Researcher: An aspartate on the first helix puts a negative charge beside a glycine-containing strand at this site. The target is a Roadblock/LAMTOR2 domain-containing protein from Nitrososphaerota, and the binder is a nanobody.

Target: MDFDKLFSDVLNLDPSIRYAAIQNNAGKIITGGFRENVVPILNDEDIQMMHYYASQRWQTRKNIEHKIGPAKYALAEYDKIKRISFPIDEKHLLMVTTEINSDHTNIIARVLELINNSKS

Starting binder: QVQLVESGGGSVQAGGSLRLSCAASGSTSSIRIMGWFRQAPGKEREGVAALMKSIGRTYYANSVKGRFTVSLDNAKNTVYLQMNSLKPEDTALYYCAASEISYVGRGLNIDVDYWGQGTQVTVSA

Structure prediction before any mutation:
């Protein structure tokens, strides 16, 4: 899977997308960044910690998938942004943040399609 | 396993221009960011400009925006820094940098894997 291409396609998918990044199971960023002209709200240390905690939370979701099936995505809506996580494969997550007024249902559907198409 | 070789440094009067080049050789397919840092006497090394290959995006320090342009020739694995409207405060040792991580943090915070030897740029009043 070409993570750089997936990152690029996701970041350019919708104008409301602020940030996209692909991380490993330890929360290390492999490729990622903000949309041009977006001013980050979080500093670099906060972003690293959020990626680390995202991997921890996802492991919890995997621990019950034998009973309820694999998690397809997770959404957290804050006052200022939305944060959406997607499993790419057994070892990688895609993290996306959007403006609060985004159409997250449409974005989620289109991101899932991009992930599925990148598996070919 | 990546080697970076800079060229194009020199002396110029304020208002002048210089173009730096940095050729990458070796395992260059692993490089995702190429860029430029500088260090003036008595100061910390600082990021100047960078290019993320995956999306073709350029990043600049506020002090050089509008005056400097970073570009990449993919066929030659060579990154350039066009420096226009040079000021005495641009005087520094300029380093080529490359990263295998495709992420640029605030203030051009880049996890640099490979450094060049540096090329001197001197701007006289």
């Amino acid at each position: 899977m070409d993570f750089d291409k997936l990152f690029s396609d996701v970041l350019n998918l919708d104008p409301s997308i602020r940030y996209a990044a692909i991380q490993n199971n330890a929360g290390k960023i492999i490729t990622g960044g903000f949309r041009e002209n977006v001013v980050p709200i979080l500093n670099d240390e906060d972003i690293q910690m959020m990626h680390y905690y995202a991997s921890q939370r996802w492991q919890t979701r995997k621990n019950i998938e034998h009973k309820i099936g694999p998690a397809k995505y997770a959404l957290a809506e804050y006052d200022k942004i939305k944060r959406i996580s997607f499993p790419i494969d057994e070892k990688h997550l895609l993290m996306v943040t959007t403006e609060i007024n985004s159409d997250h249902t449409n974005i989620i559907a289109r991101v899932l399609e991009l992930i599925n198409n990148s598996k070919s | 396993q990546v080697q970076l070789v800079e060229s194009g440094g020199g002396s110029v009067q304020a208002g002048g221009s210089l173009r730096l080049s940095c050729a990458a050789s070796g395992s260059t397919s692993s490089i995702r960011i190429m860029g430029w840092f500088r260090q003036a006497p008595g100061k910390e090394r600082e990021g100047v400009a960078a290019l993320m290959k995956s999306i073709g995006r350029t990043y600049y320090a506020n002090s050089v925006k509008g005056r400097f342009t970073v570009s990449l020739d993919n066929a030659k694995n060579t990154v350039y820094l066009q420096m226009n409207s040079l000021k005495p405060e641009d005087t520094a040792l300029y380093y080529c940098a490359a990263s295998e991580i495709s992420y640029v943090g605030r203030g051009l915070n880049i996890d640099v894997d490979y450094w060049g030897q540096g090329t001197q740029v001197t701007v006289s009043a």

Modeller: That aspartate is target D4, which forms a salt bridge with binder R32. CDR2 rests against the same helix, while CDR3 follows the strand and reaches target D44. Every structure and binding effect here is computed, not measured.

Researcher: In the binder, M52 grazes target F7 and G32, I55 rests on target F7 and S8, and S102 hydrogen-bonds to target I30, T31 and G32. M52Y, I55W and S102R together: keep or toss?

Modeller: Toss; predicted binding worsens sharply, and no reliable pose emerges. Three larger side chains may crowd the interface, but their effects cannot be separated.

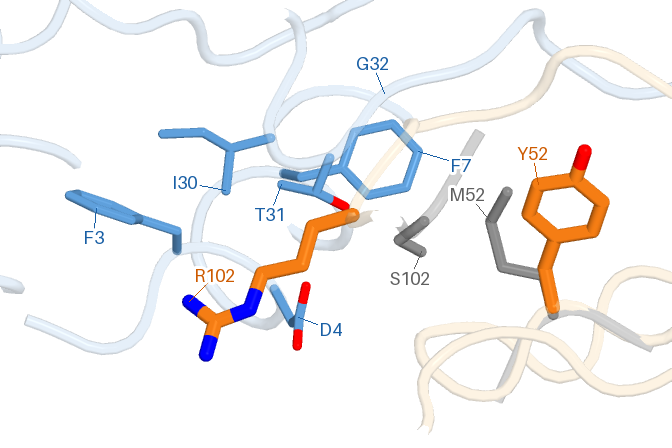
S102R and M52Y are laid onto the earlier pose near target D4, F7 and T31, with old side chains gray, new ones orange and target residues blue. Only one of the repeated predictions is pictured each time, with dashes for its possible hydrogen bonds; the description keeps to bonds found in a majority of the models.

Researcher: If the binder carried only S102D, at that strand contact in CDR3, would binding get stronger?

Modeller: No, it is predicted to weaken greatly, with no dependable pose. The carboxylate may be repelled by nearby target D4.

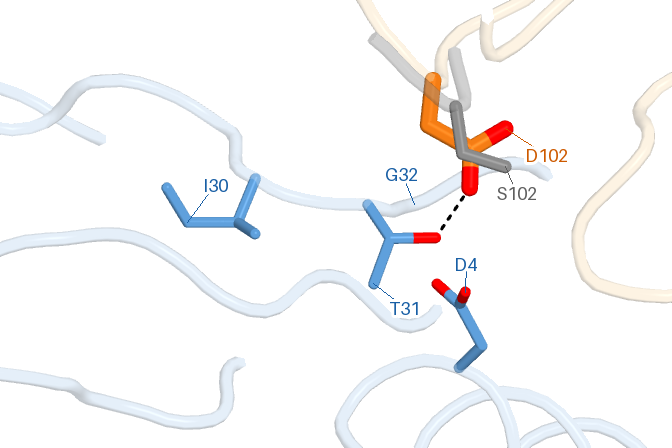
S102D is shown with target D4, I30, T31 and G32.

Researcher: Can S102N, replacing the same serine, be regarded as beneficial?

Modeller: Yes, predicted binding improves, and this mutant becomes the current lead. N102 hydrogen-bonds to target D4 as well as T31 and G32. Its neutral amide probably suits the gap between helix and strand. Binder S54 also gains a hydrogen bond to target D4.

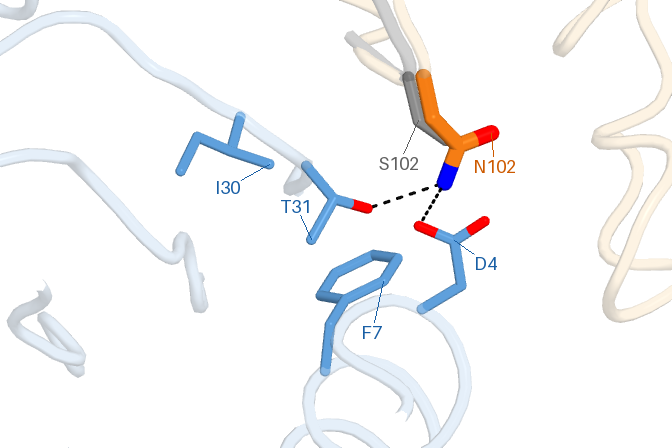
S102N is shown with target D4, F7, I30 and T31.

Researcher: Binder R57 now touches target L11 and hydrogen-bonds to target N12. Binder G105 skims target D44, to which binder N109 hydrogen-bonds. How does R57G with G105K and N109Y stack up against the current lead?

Modeller: Far behind in predicted binding, with no trustworthy pose. Disturbing CDR2 and CDR3 together may remove too much support.

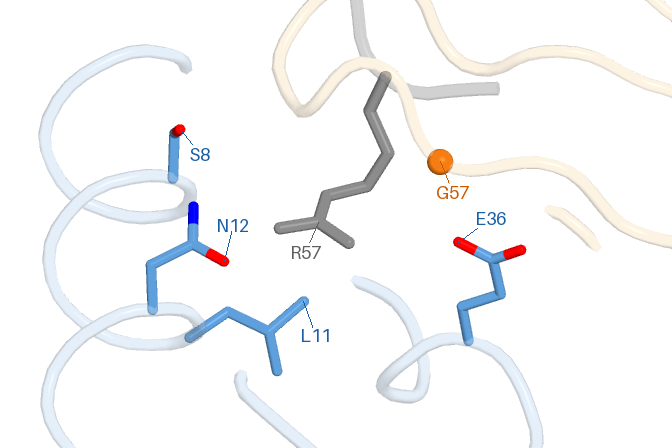
R57G is shown with target S8, L11, N12 and E36.

Researcher: Binder N102 links target D4, T31 and G32. Does N102T make a stronger binder or a weaker one?

Modeller: A much weaker one, as modelled. Threonine keeps the backbone bonds and a hydrogen bond to target D4, but loses the side-chain bond to target T31. Its shorter, branched shape may not span both partners.

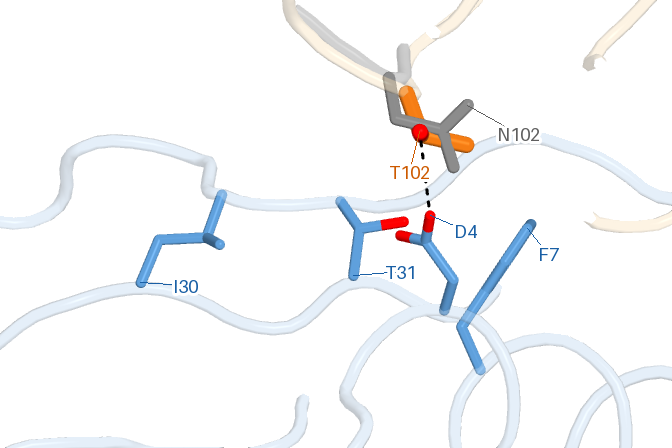
N102T is shown with target D4, F7, I30 and T31.

Researcher: In CDR3, R106 lies against target P40, and its backbone bonds to target D44. R106A: keep or toss?

Modeller: Keep; predicted binding improves, and R106A joins S102N in the current lead. Alanine preserves both contacts, which suggests that the long, flexible arginine costs more to accommodate than it contributes.

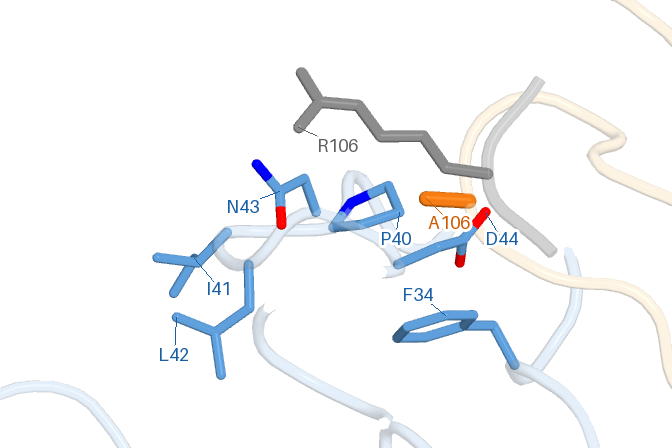
R106A is shown with target F34, P40, N43 and D44.

Researcher: Would binding strengthen with N102A, replacing the amide that bonds to target D4 and T31?

Modeller: No, it is expected to weaken greatly. The backbone bonds to target T31 and G32 survive, but both side-chain bonds go and CDR2 contacts shift. Backbone pairing alone appears insufficient here.

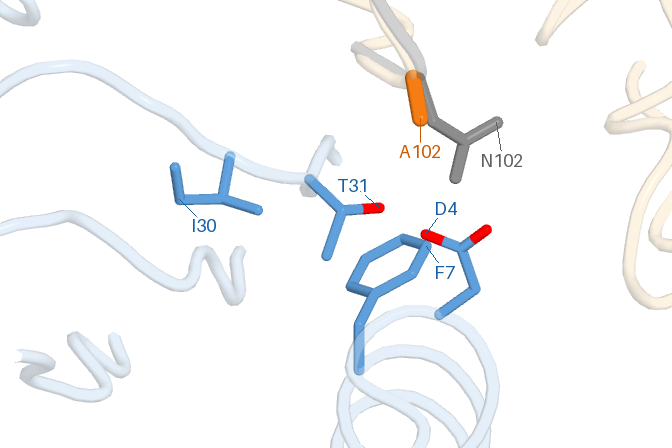
N102A is shown with target D4, F7, I30 and T31.

Researcher: Binder R57 contacts target L11 and N12, binder N102 bridges helix and strand, and binder D111 has no steady contact. Are R57F, N102S and D111E beneficial together?

Modeller: No, predicted binding is about the same, so the current lead stays. S102 lacks the bond to target D4, while F57 lies against target L11, R35 and E36. A gain in CDR2 may offset a loss in CDR3.

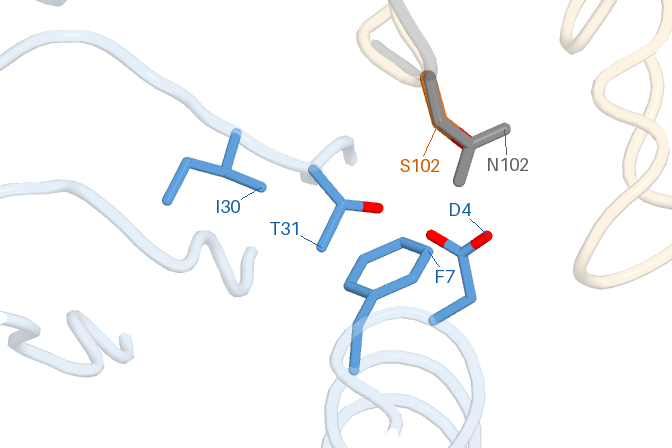
N102S is shown with target D4, F7, I30 and T31.

Researcher: In the binder, S54 bonds to target D4, I101 brushes target I29 and I30, and A106 contacts target P40 and D44. How does S54H with I101M and A106Y compare?

Modeller: Far behind the current lead in predicted binding. H54 bonds to target D2, M101 touches target I29, and Y106 meets target V39 and P40 but loses the backbone bond to target D44. Binder N102 also loses its bond to target D4. The added bulk may unseat the loops, though no single mutation can be blamed.

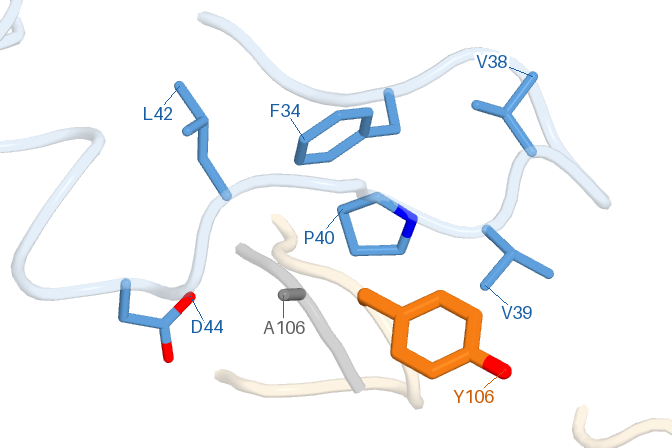
A106Y is shown with target F34, V39, P40 and D44.

Researcher: Binder Y103 hydrogen-bonds to target Y19 and covers target I29, G32 and G33. Is Y103S stronger or weaker when combined with R57I and N102S, which alter the contacts with target N12 and D4?

Modeller: Much weaker by prediction, with no credible pose. Losing the ring and the neighbouring amide plausibly loosens CDR3's hold on the strand.

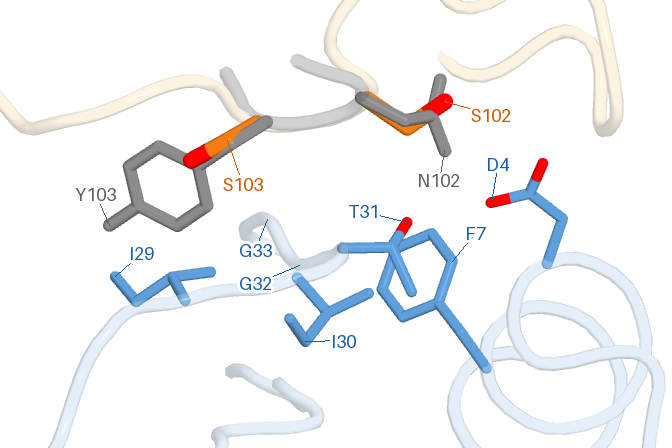
N102S and Y103S are shown with target D4, I29, T31, G32 and G33.

Researcher: In CDR2, S54 bonds to target D4, I55 touches target D4, F7 and S8, and R57 reaches target L11 and N12. S54H, I55L and R57Q: keep or toss?

Modeller: Either; predicted binding hardly moves, and the current lead stays. H54 only grazes target S8, L55 still covers target F7 and S8, and Q57 bonds to the backbone of target F34 and E36. CDR2 seems able to trade one set of contacts for another.

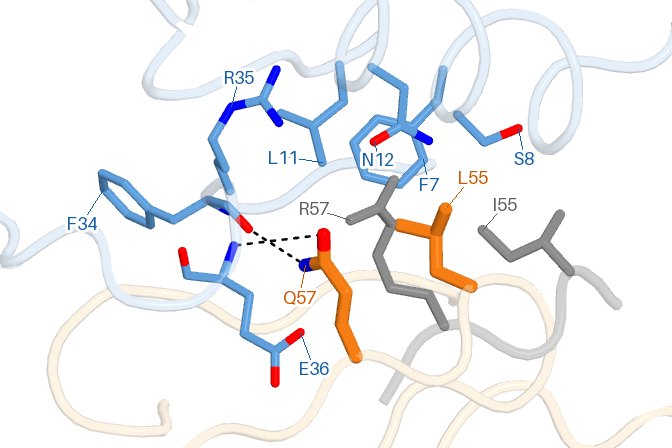
R57Q and I55L are shown with target F7, S8, F34 and E36.

Researcher: Binder Y59 bonds to the backbone of target F34, binder Y103 covers the strand, and binder N109 bonds to target D44. Would Y59I, Y103D and N109A strengthen binding?

Modeller: No, it is predicted to weaken severely, and the pose is uncertain. All three original hydrogen-bonding groups disappear, and the new aspartate may be repelled by target D44.

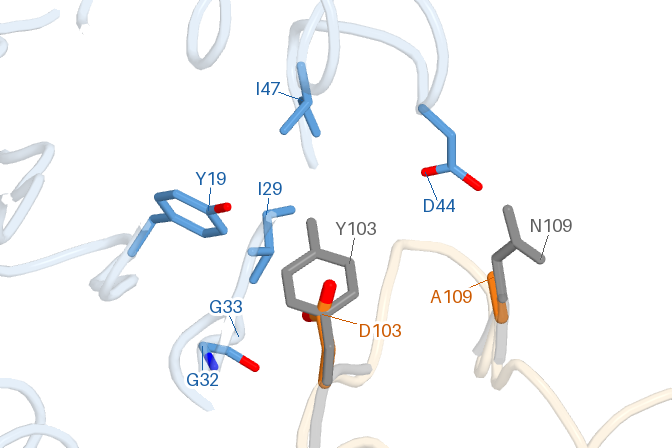
Y103D and N109A are shown with target Y19, I29 and D44.

Researcher: Is Y103L alone beneficial, replacing the ring against target Y19, I29, G32 and G33?

Modeller: No, it is highly detrimental to predicted binding. Leucine retains only target I29 and G32, and binder A106 loses its backbone bond to target D44. Hydrophobic contact without tyrosine's reach and polar tip seems inadequate.

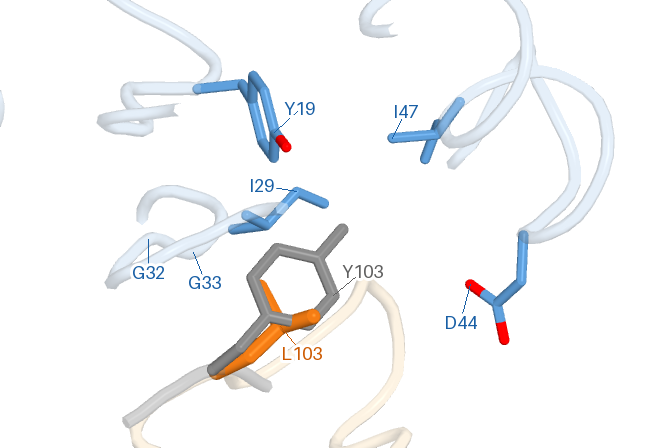
Y103L is shown with target Y19, I29, G32 and G33.

Researcher: Binder I33 and K53 make no steady contact, while binder R57 meets target L11 and N12. How does the I33V, K53R and R57F mutant stack up?

Modeller: Ahead in predicted binding, so all three enter the current lead. V33 and R53 still lack steady contacts. F57 rests on target L11, R35 and E36, binder T58 gains bonds to target E36, and binder Y103 gains one to target D44. The ring plausibly suits the leucine and the nonpolar stems of its charged neighbours, but no mutant isolates it.

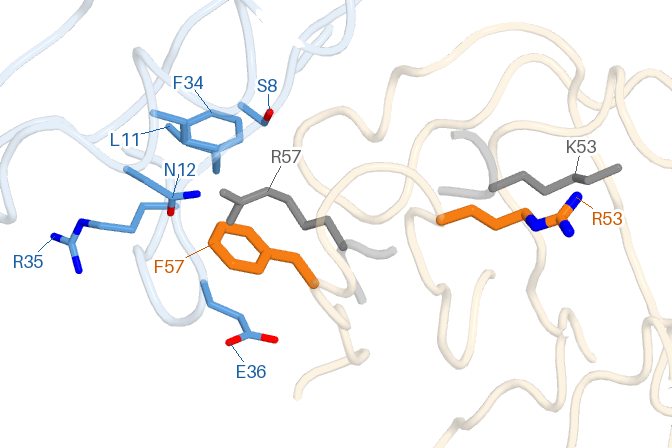
R57F and K53R are shown with target L11, N12, R35 and E36.

Researcher: Binder N102 now touches target D4 and bonds to target T31 and G32. Which describes N102Y, stronger or weaker?

Modeller: Far weaker, as computed. Tyrosine reaches target D4 and F7 and keeps the backbone bonds, but loses the side-chain bond to target T31. Binder A106 also loses its bond to target D44, suggesting that the ring displaces the loop.

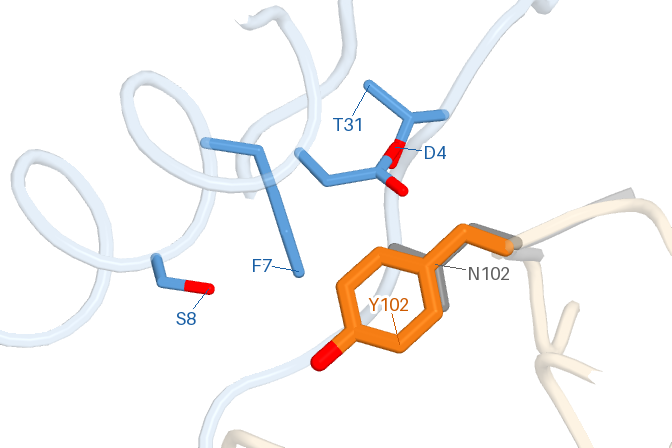
N102Y is shown with target D4, F7, S8 and T31.

Researcher: Binder S54 now only brushes target D4. S54N: keep or toss?

Modeller: Either; predicted binding is essentially unaffected, so serine stays. Asparagine bonds to the backbone of target D4, perhaps only making up for bonds to water that it gives up.

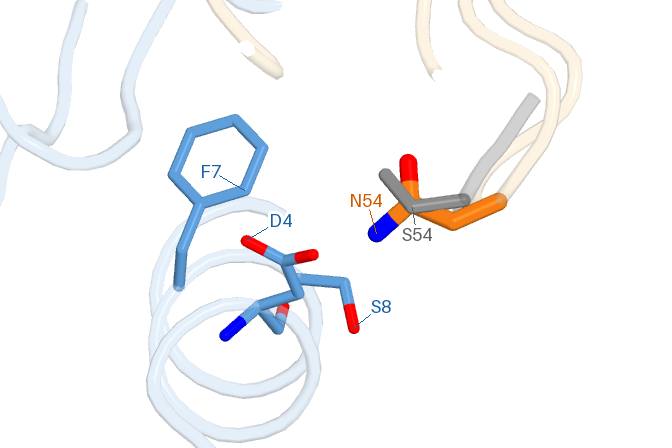
S54N is shown with target D4, F7 and S8.

Researcher: Binder R32 pairs with target D4, which binder S54 skims. Binder Y103 touches target Y19, I29 and G32 and bonds to target D44. Would R32K, S54L and Y103R strengthen binding?

Modeller: Yes, it is predicted to get stronger, and this mutant becomes the current lead. K32 keeps the salt bridge, L54 leans on target D4, and R103 touches target I29 while forming a salt bridge with target D44. Binder V104 gains a backbone bond to target G32. Arginine may supply the reach and polar tip that leucine lacks at 103, although the three mutations share the credit.

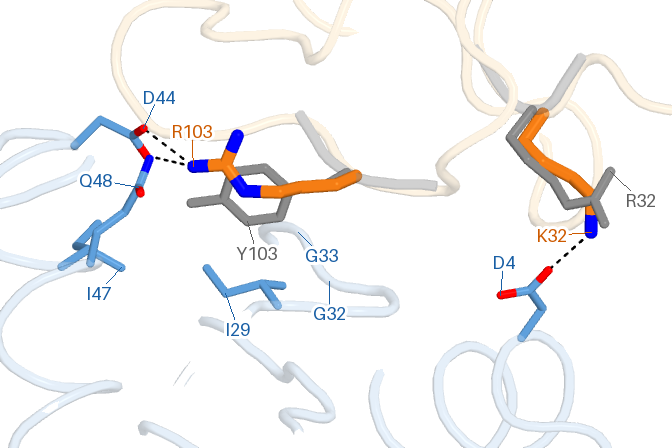
Y103R and R32K are shown with target D4, I29, G32 and D44.

Researcher: In CDR2, M52 rests on target F7, I55 on target S8, L11 and N12, and F57 on target L11, R35 and E36. Can M52R, I55S and F57L be considered beneficial?

Modeller: No, they are strongly detrimental to predicted binding, leaving no reliable pose. Adding a charge while shrinking two hydrophobic side chains probably spoils the fit around target F7 and L11.

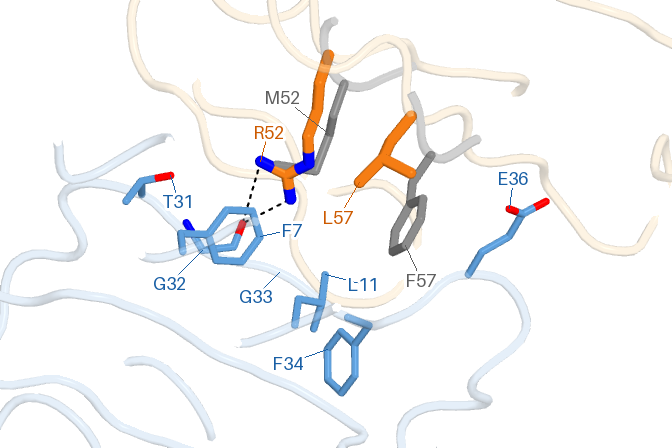
F57L and M52R are shown with target F7, L11, F34 and E36.

Researcher: Which design comes out best overall?

Modeller: The one carrying R32K, I33V, K53R, S54L, R57F, S102N, Y103R and R106A. Its interface is modelled with confidence, and its predicted binding is far better than the starting binder's.

Final binder: QVQLVESGGGSVQAGGSLRLSCAASGSTSSIKVMGWFRQAPGKEREGVAALMRLIGFTYYANSVKGRFTVSLDNAKNTVYLQMNSLKPEDTALYYCAASEINRVGAGLNIDVDYWGQGTQVTVSA

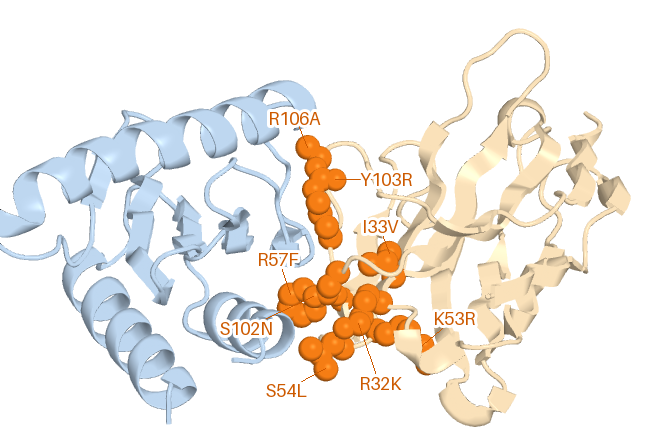
The final complex shows the target in pale blue and the binder in pale orange, with side chains that differ from the start as orange spheres.

Researcher: What does this target want from a binder?

Modeller: The predictions favor a CDR3 whose backbone bonds to target T31 and G32, with asparagine at binder position 102 adding a side-chain bond. At 103 they favor a long side chain with a polar end, tyrosine or arginine, that covers target I29 and can reach target D44. Alanine suits 106, where the backbone joins binder N109 in bonding to that aspartate.

Elsewhere in the binder, they favor hydrophobic residues at 52, 55 and 57 over target F7 and L11, supported by hydrogen bonds from T58 and Y59 to target E36 and F34. A positive residue at 32 pairs with target D4, while 54 tolerates some variety.

They argue against acidic, branched or bulky residues, or alanine, at binder position 102, and against leucine at 103. Less certainly, because those mutations come in groups, they also discourage serine or aspartate at 103, tyrosine at 106, and stripping CDR2 of its hydrophobic surface.